Designing a nanobody against the UPF0102 protein JJ950_11425

The target is JJ950_11425, a UPF0102 family protein from Hyphomicrobiales, and the sequence used may be just one domain of it. The binding site spans a helical face, neighboring strands and nearby loops.

Target: MADRQKAYRTGLQAEEIAARFLRSLGLEEIDRRARMAGGEIDLVVEDAETLVFVEVKARARLSDGVEAVSARQQSRIRAGLRAWLAAHDEDGARMASQNVRCDVVVVAPGHDPLHIPNAFSAAEDGGF

Starting nanobody: QVQLVESGGGLVQSGDSLRLSCTASGRTVRFVAMGWYRQAPGKRRELVADIILNNLAFYADSVKGRFTISRDNTKDTVYLQMNSLKPEDTAVYYCNAVAAGTGVEYWGKGTQVTVSS

In silico complex, binder last:
Amino acid sequence: MADRQKAYRTGLQAEEIAARFLRSLGLEEIDRRARMAGGEIDLVVEDAETLVFVEVKARARLSDGVEAVSARQQSRIRAGLRAWLAAHDEDGARMASQNVRCDVVVVAPGHDPLHIPNAFSAAEDGGF
Amino acid sequence: QVQLVESGGGLVQSGDSLRLSCTASGRTVRFVAMGWYRQAPGKRRELVADIILNNLAFYADSVKGRFTISRDNTKDTVYLQMNSLKPEDTAVYYCNAVAAGTGVEYWGKGTQVTVSS
Repeated sequence: MADRQKAYRTGLQAEEIAARFLRSLGLEEIDRRARMAGGEIDLVVEDAETLVFVEVKARARLSDGVEAVSARQQSRIRAGLRAWLAAHDEDGARMASQNVRCDVVVVAPGHDPLHIPNAFSAAEDGGF
Repeated sequence: QVQLVESGGGLVQSGDSLRLSCTASGRTVRFVAMGWYRQAPGKRRELVADIILNNLAFYADSVKGRFTISRDNTKDTVYLQMNSLKPEDTAVYYCNAVAAGTGVEYWGKGTQVTVSS
């Protein structure tokens, strides 16, 4: 019980750290812990050209957060993306002006966040 | 009303290529995602490929490196280039699309792809 509450609070802190880090790179937060029919999206951030869906990993060490995204995690993220966009692109403005990508941010105590852009690149690389 | 119409299926030999296309017809609807699913006899319908907006594609592991999804937003058309086809790719291929705003999923009636050894 207590361990689950601590993990939940740690996850909230990690998302705030990730959001601040991404803002320093010019990516503004537009949604957080968005509950969709496929699951929950940790962060959605953007600039004028790019919509970025972010998976935030809180770990004891940065190296613990670099493992590949599993097929199940990819399926969850895909479903969330479809649902989020259906709800947030009614006018087609994003279709006309933005590309989409999926990033991972790993947060560990005592370290700057590790940013892995295009971490779900299996989707972008699947058409090699 | 909106209909998804698939084309490009057929009978081919192992190692051949096919290009599937799917075009939305009827009233204009904007789609935030379009994709392809398939169902072989006695199996569940499975994802083959999905493209989100214009550029972010997801692929089933079994087709990675052989199939390529692409989309022409000016025509509400999605394509599936299928290279190096194998007998296990034999299935009915269904087009799928998700409408902006409503989130309604549309499904095509399917097109048969048969790959002989």

Residues are numbered sequentially along each chain, without an antibody numbering scheme. Nothing here is measured: all structures and effects are predictions. Each trial edits the running best and is compared with it.

Trial 1 is D50W, in CDR2. The model suggests that it leaves affinity far lower than before. Binder D50 packs against the target's helical arginines R78 and R82 and forms salt bridges with both. The variant has no reliable pose, plausibly because a bulky, neutral ring cannot replace that charge pairing.

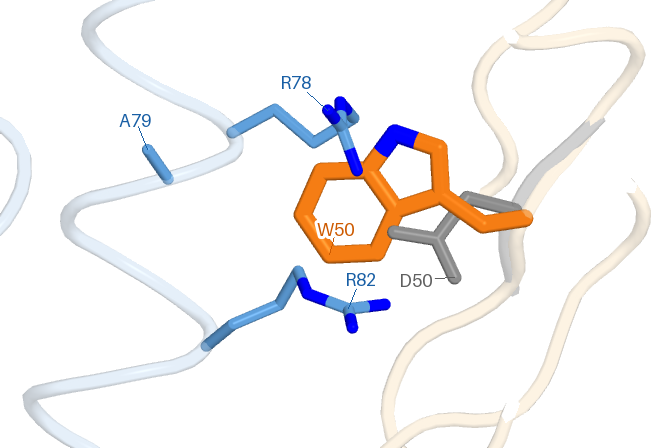
D50W, laid onto the earlier pose, near target R78, A79 and R82, with the old side chain gray, the new one orange and target residues blue. Here and below, any dashes link polar atoms that lie close in one sampled model; only those that persist from model to model count as bonds in the text.

Trial 2 is F58W, also in CDR2. Modeling suggests that the binder loses much of its affinity. Binder F58 lies against target R78 and L81, and the larger tryptophan yields no dependable pose, which hints at limited room.

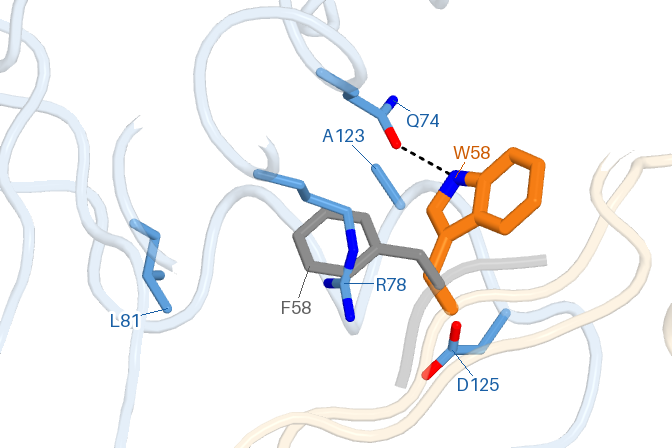
F58W with target Q74, R78 and L81.

If V98L is made in CDR3, as in trial 3, binding will probably improve. The binder's valine only grazes target R82 and A86, whereas leucine packs against both. Its extra reach seems to fill a gap along the helix. V98L joins the running best.

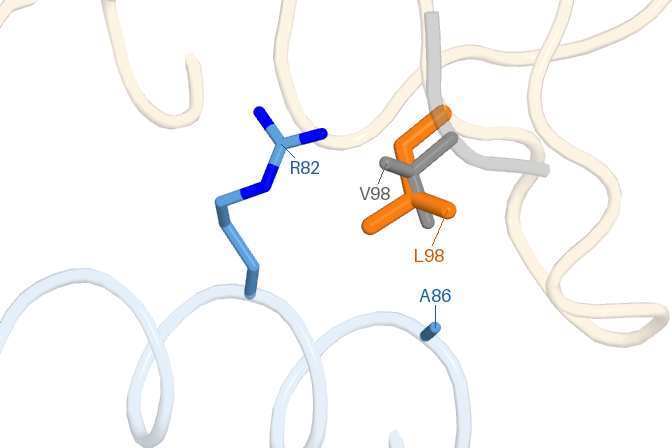
V98L with target R82 and A86.

In trial 4, the CDR2 variant N55Y is predicted to perform worse than the running best. Tyrosine keeps the asparagine's packing and hydrogen bond to target V100 but loses target N99. Binder R30 and I52 gain contacts elsewhere, so the contacts do not clearly explain the decline.

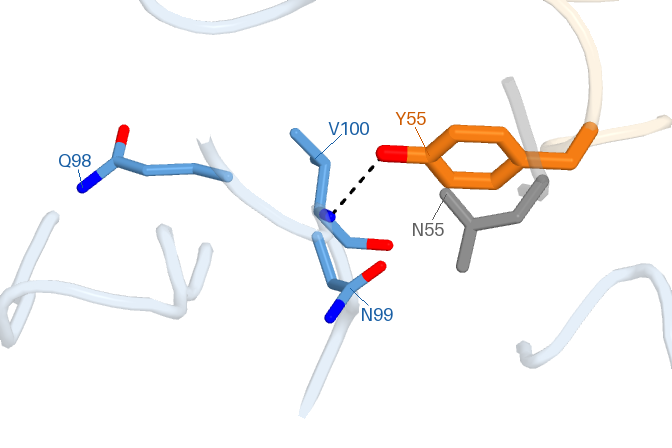
N55Y with target Q98, N99 and V100.

For L56V/F58V, trial 5, the computed verdict is strongly unfavorable. Binder L56 rests on target V100 and R101, while F58 covers target R78, L81 and F120. Shortening both CDR2 residues leaves no convincing pose. Lost hydrophobic packing is a likely cause, though the blame cannot be divided.

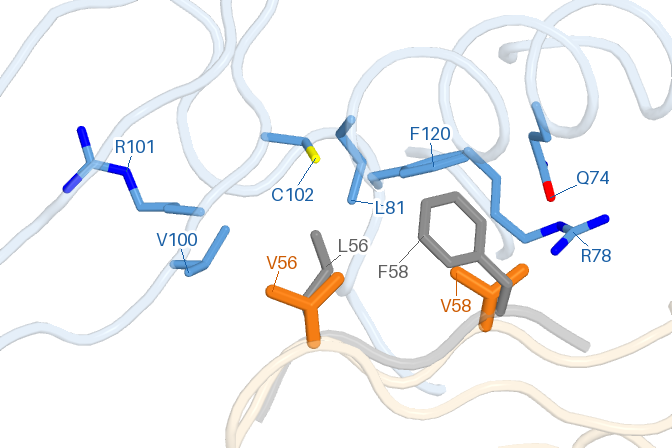
L56V/F58V with target R78, L81, V100, R101 and F120.

Incorporating F31L/N96I, in trial 6, is expected to reduce affinity. In CDR1, either residue at binder position 31 only brushes target M95. In CDR3, isoleucine cannot make the hydrogen bond from N96 to target R82. Other contacts also vanish, including the bond from framework Y37 to target R78. N96I is the likelier cause, but it is not tested alone.

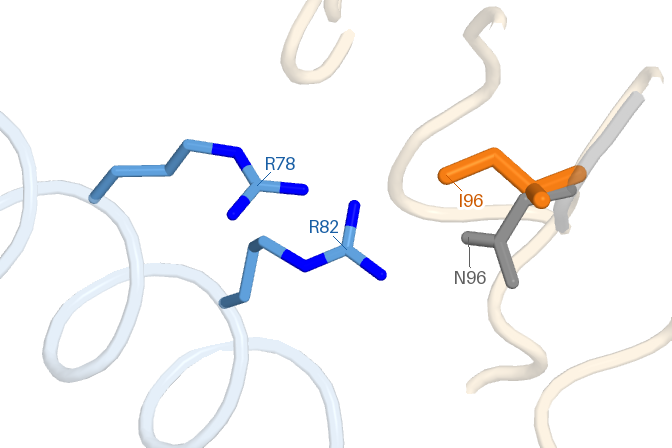
N96I with target R78 and R82.

Trial 7 is G101R, in CDR3, and the model leaves affinity about where it was. The backbone hydrogen bond to target A86 survives, and the arginine adds packing against target E90 without forming a salt bridge. The backbone appears to matter more than the side chain here. The edit is not kept.

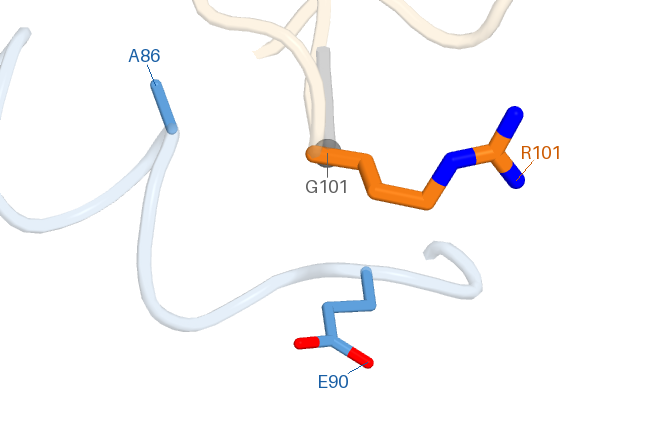
G101R with target A86 and E90.

With R30K in CDR1, trial 8, modeling suggests that the binder retains its affinity. Arginine hydrogen-bonds to the backbone of target E90 and D91 and packs against D91 and G92. Lysine keeps only the G92 contact, so those other interactions seem to contribute little. Arginine stays.

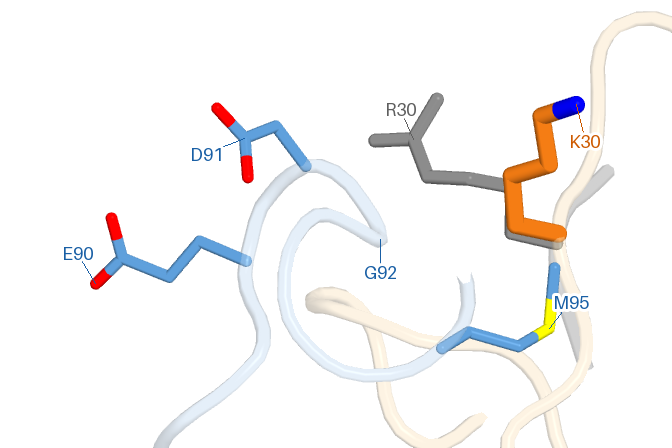
R30K with target E90, D91, G92 and M95.

If N55G is made, as in trial 9, binding will probably be compromised. Glycine gives up the asparagine's contacts with target N99 and V100 and merely skims target A122. With tyrosine also faring worse, a modest polar side chain seems to suit this spot beside the strand.

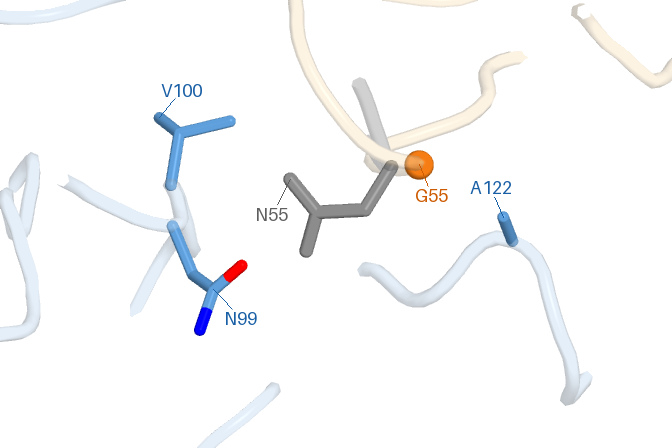
N55G with target N99, V100 and A122.

In trial 10, the F58R form is predicted to perform far worse than the running best, and no trustworthy pose emerges. The edit replaces a ring packed against target L81 and F120 with a positive charge next to target R78, probably a poor match on both counts.

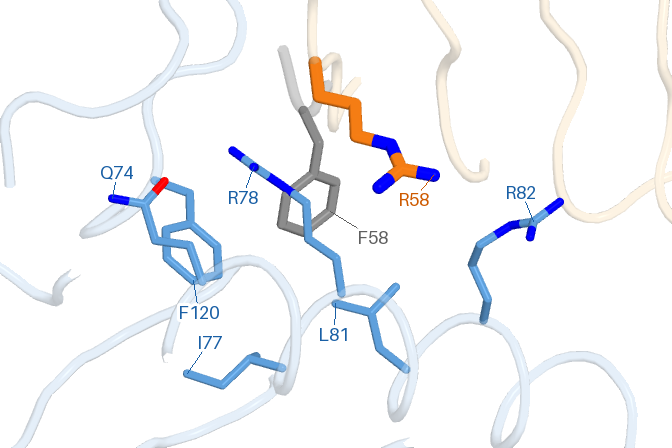
F58R with target R78, L81, R82 and F120.

For Y59L/L98D, trial 11, the modeled verdict is strongly unfavorable. Binder position 59, in CDR2, hardly meets the target in either form. At 98, aspartate trades packing on target R82 and A86 for a salt bridge with R82. Meanwhile, binder E105 loses its own bridge to R82, and Y37 its bond to target R78. The new acid may simply displace an existing partner, although Y59L could contribute.

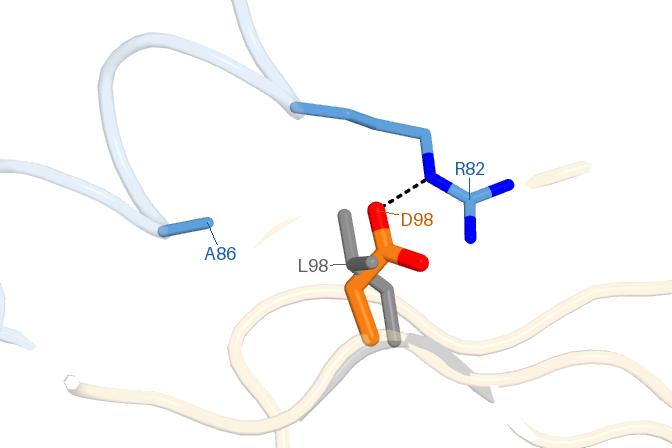
L98D with target R82 and A86.

Trial 12 incorporates F58W again, now alongside L98, and predicted affinity falls sharply. This time there is a pose to inspect. Tryptophan keeps target R78 but loses L81 and F120, while binder Y37 loses its bond to R78 and D50 its packing there. The larger ring apparently fits badly and disturbs its neighbors.

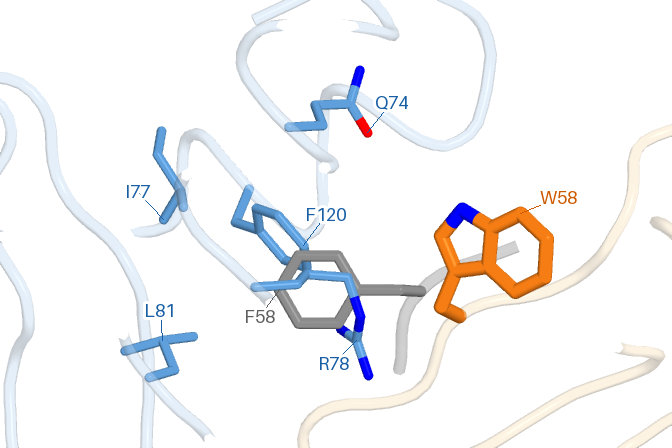
F58W with target R78, L81 and F120.

The model suggests that N54Y/G101R, trial 13, leaves affinity roughly unchanged. In CDR2, tyrosine swaps a hydrogen bond to the backbone of target M95 for packing on that residue. The new arginine preserves the backbone bond to target A86 and adds a bond to the E90 backbone. Since G101R alone is neutral, both edits appear tolerated, but neither is kept.

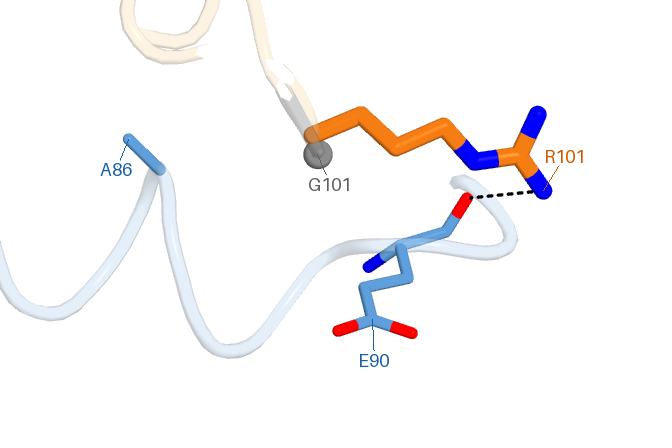
G101R with target A86 and E90.

Upon L53P/A100L, trial 14, modeling suggests that the binder loses affinity. Proline in CDR2 keeps target M95 but drops the leucine's contacts with target L85 and V100. The new CDR3 leucine packs against target A86, D89 and M95, which alanine scarcely reaches. Proline may constrain its loop, or leucine may crowd the site, and the pair cannot tell us which.

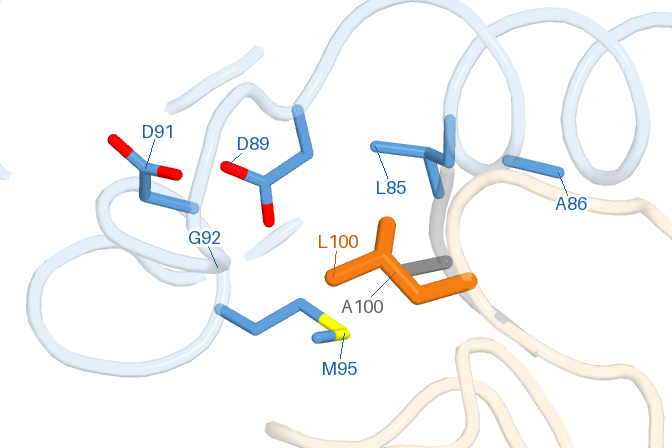
A100L with target A86, D89 and M95.

If F31L/L56I is made, as in trial 15, binding will probably improve. Binder L31 has no lasting target contact, while I56 keeps target V100 and R101 and adds L81. Binder I52 also reaches L81, R30 forms a salt bridge with target D89, and N55 pairs backbones with target A122, though a few contacts fade, including N55 with target N99. Isoleucine's branching may fit better between helix and strand, but neither edit is isolated. Both are carried forward.

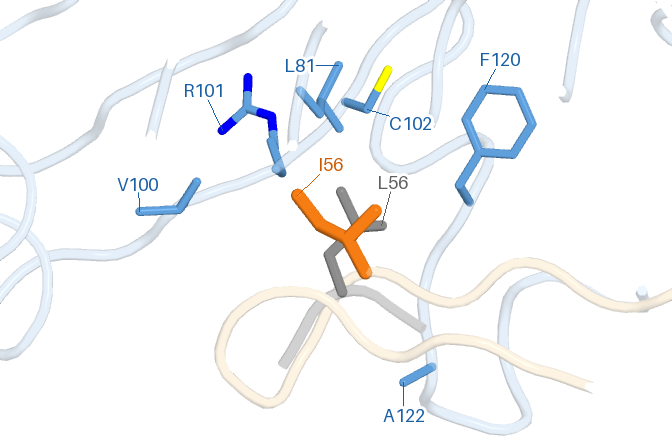
L56I with target L81, V100 and R101.

In trial 16, the L98H form is predicted to perform far worse than the running best. Leucine packs against target R82, whereas histidine gives no reliable pose. Together with the valine and aspartate results, this suggests that the position favors a nonpolar side chain of sufficient reach.

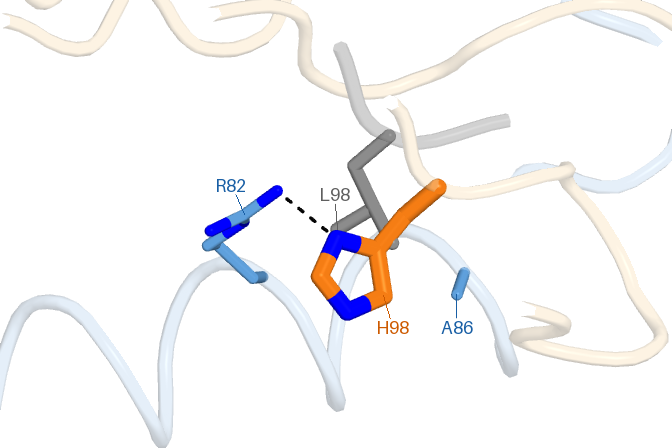
L98H with target R82 and A86.

For R30H/L53G, trial 17, the computed verdict is favorable. Histidine exchanges the salt bridge with target D89 for hydrogen bonds to its side chain and backbone, and packs against target D89, D91, G92 and M95. Glycine gives up packing on target L85 and V100, and binder N55 loses its bond to V100. However, binder V32, I52 and I56 gain target M95, R78 and F53, respectively. Histidine may fit the target loop closely while glycine lets CDR2 settle, but the credit cannot be split. Both edits are kept.

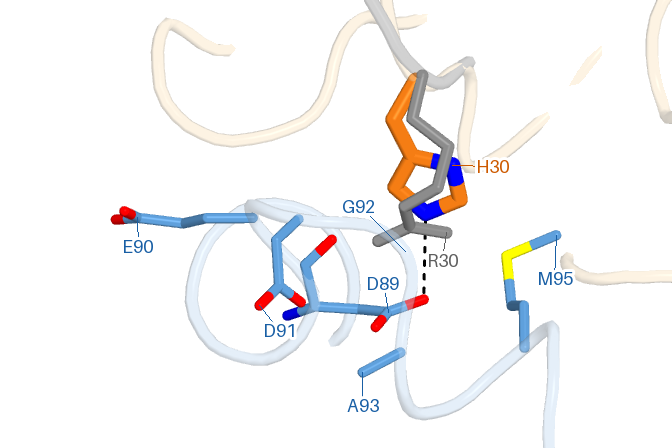
R30H with target D89, D91, G92 and M95.

The overall best carries R30H/F31L/L53G/L56I/V98L. It has a confidently modeled interface and is predicted to bind far better than the starting nanobody.

Final nanobody: QVQLVESGGGLVQSGDSLRLSCTASGRTVHLVAMGWYRQAPGKRRELVADIIGNNIAFYADSVKGRFTISRDNTKDTVYLQMNSLKPEDTAVYYCNALAAGTGVEYWGKGTQVTVSS

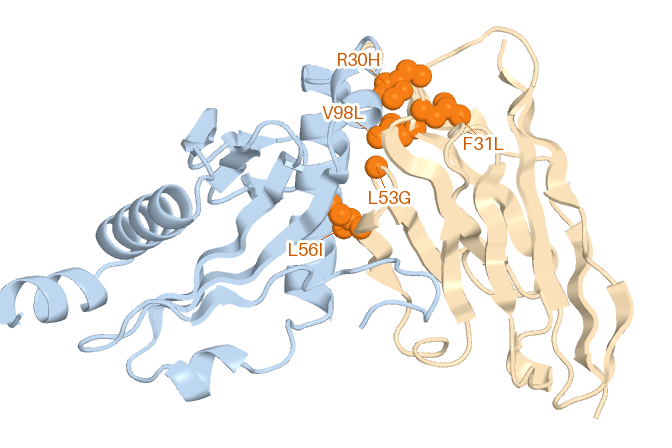
The final complex, with the target pale blue, the binder pale orange and side chains that differ from the start as orange spheres.

The predictions favor a binder that gives target R78 and R82 well-placed partners: acids at binder positions 50 and 105, and hydrogen-bonding side chains at Y37 and N96. Around these they favor closely fitted hydrophobic residues, with phenylalanine at 58 against target L81 and F120, isoleucine at 56 between helix and strands, and leucine at 98 against target R82. At the edges, the best model keeps asparagine at 55 and pairs histidine at 30 with glycine at 53, while positions 54 and 101 appear tolerant.

The predictions argue against replacing F58 with a larger, smaller or charged residue, putting a bulky neutral ring at 50, making 98 polar, or swapping N55 for glycine or tyrosine. An extra contact or salt bridge is not enough in itself, especially when it comes at the cost of the existing network around the target's two helical arginines.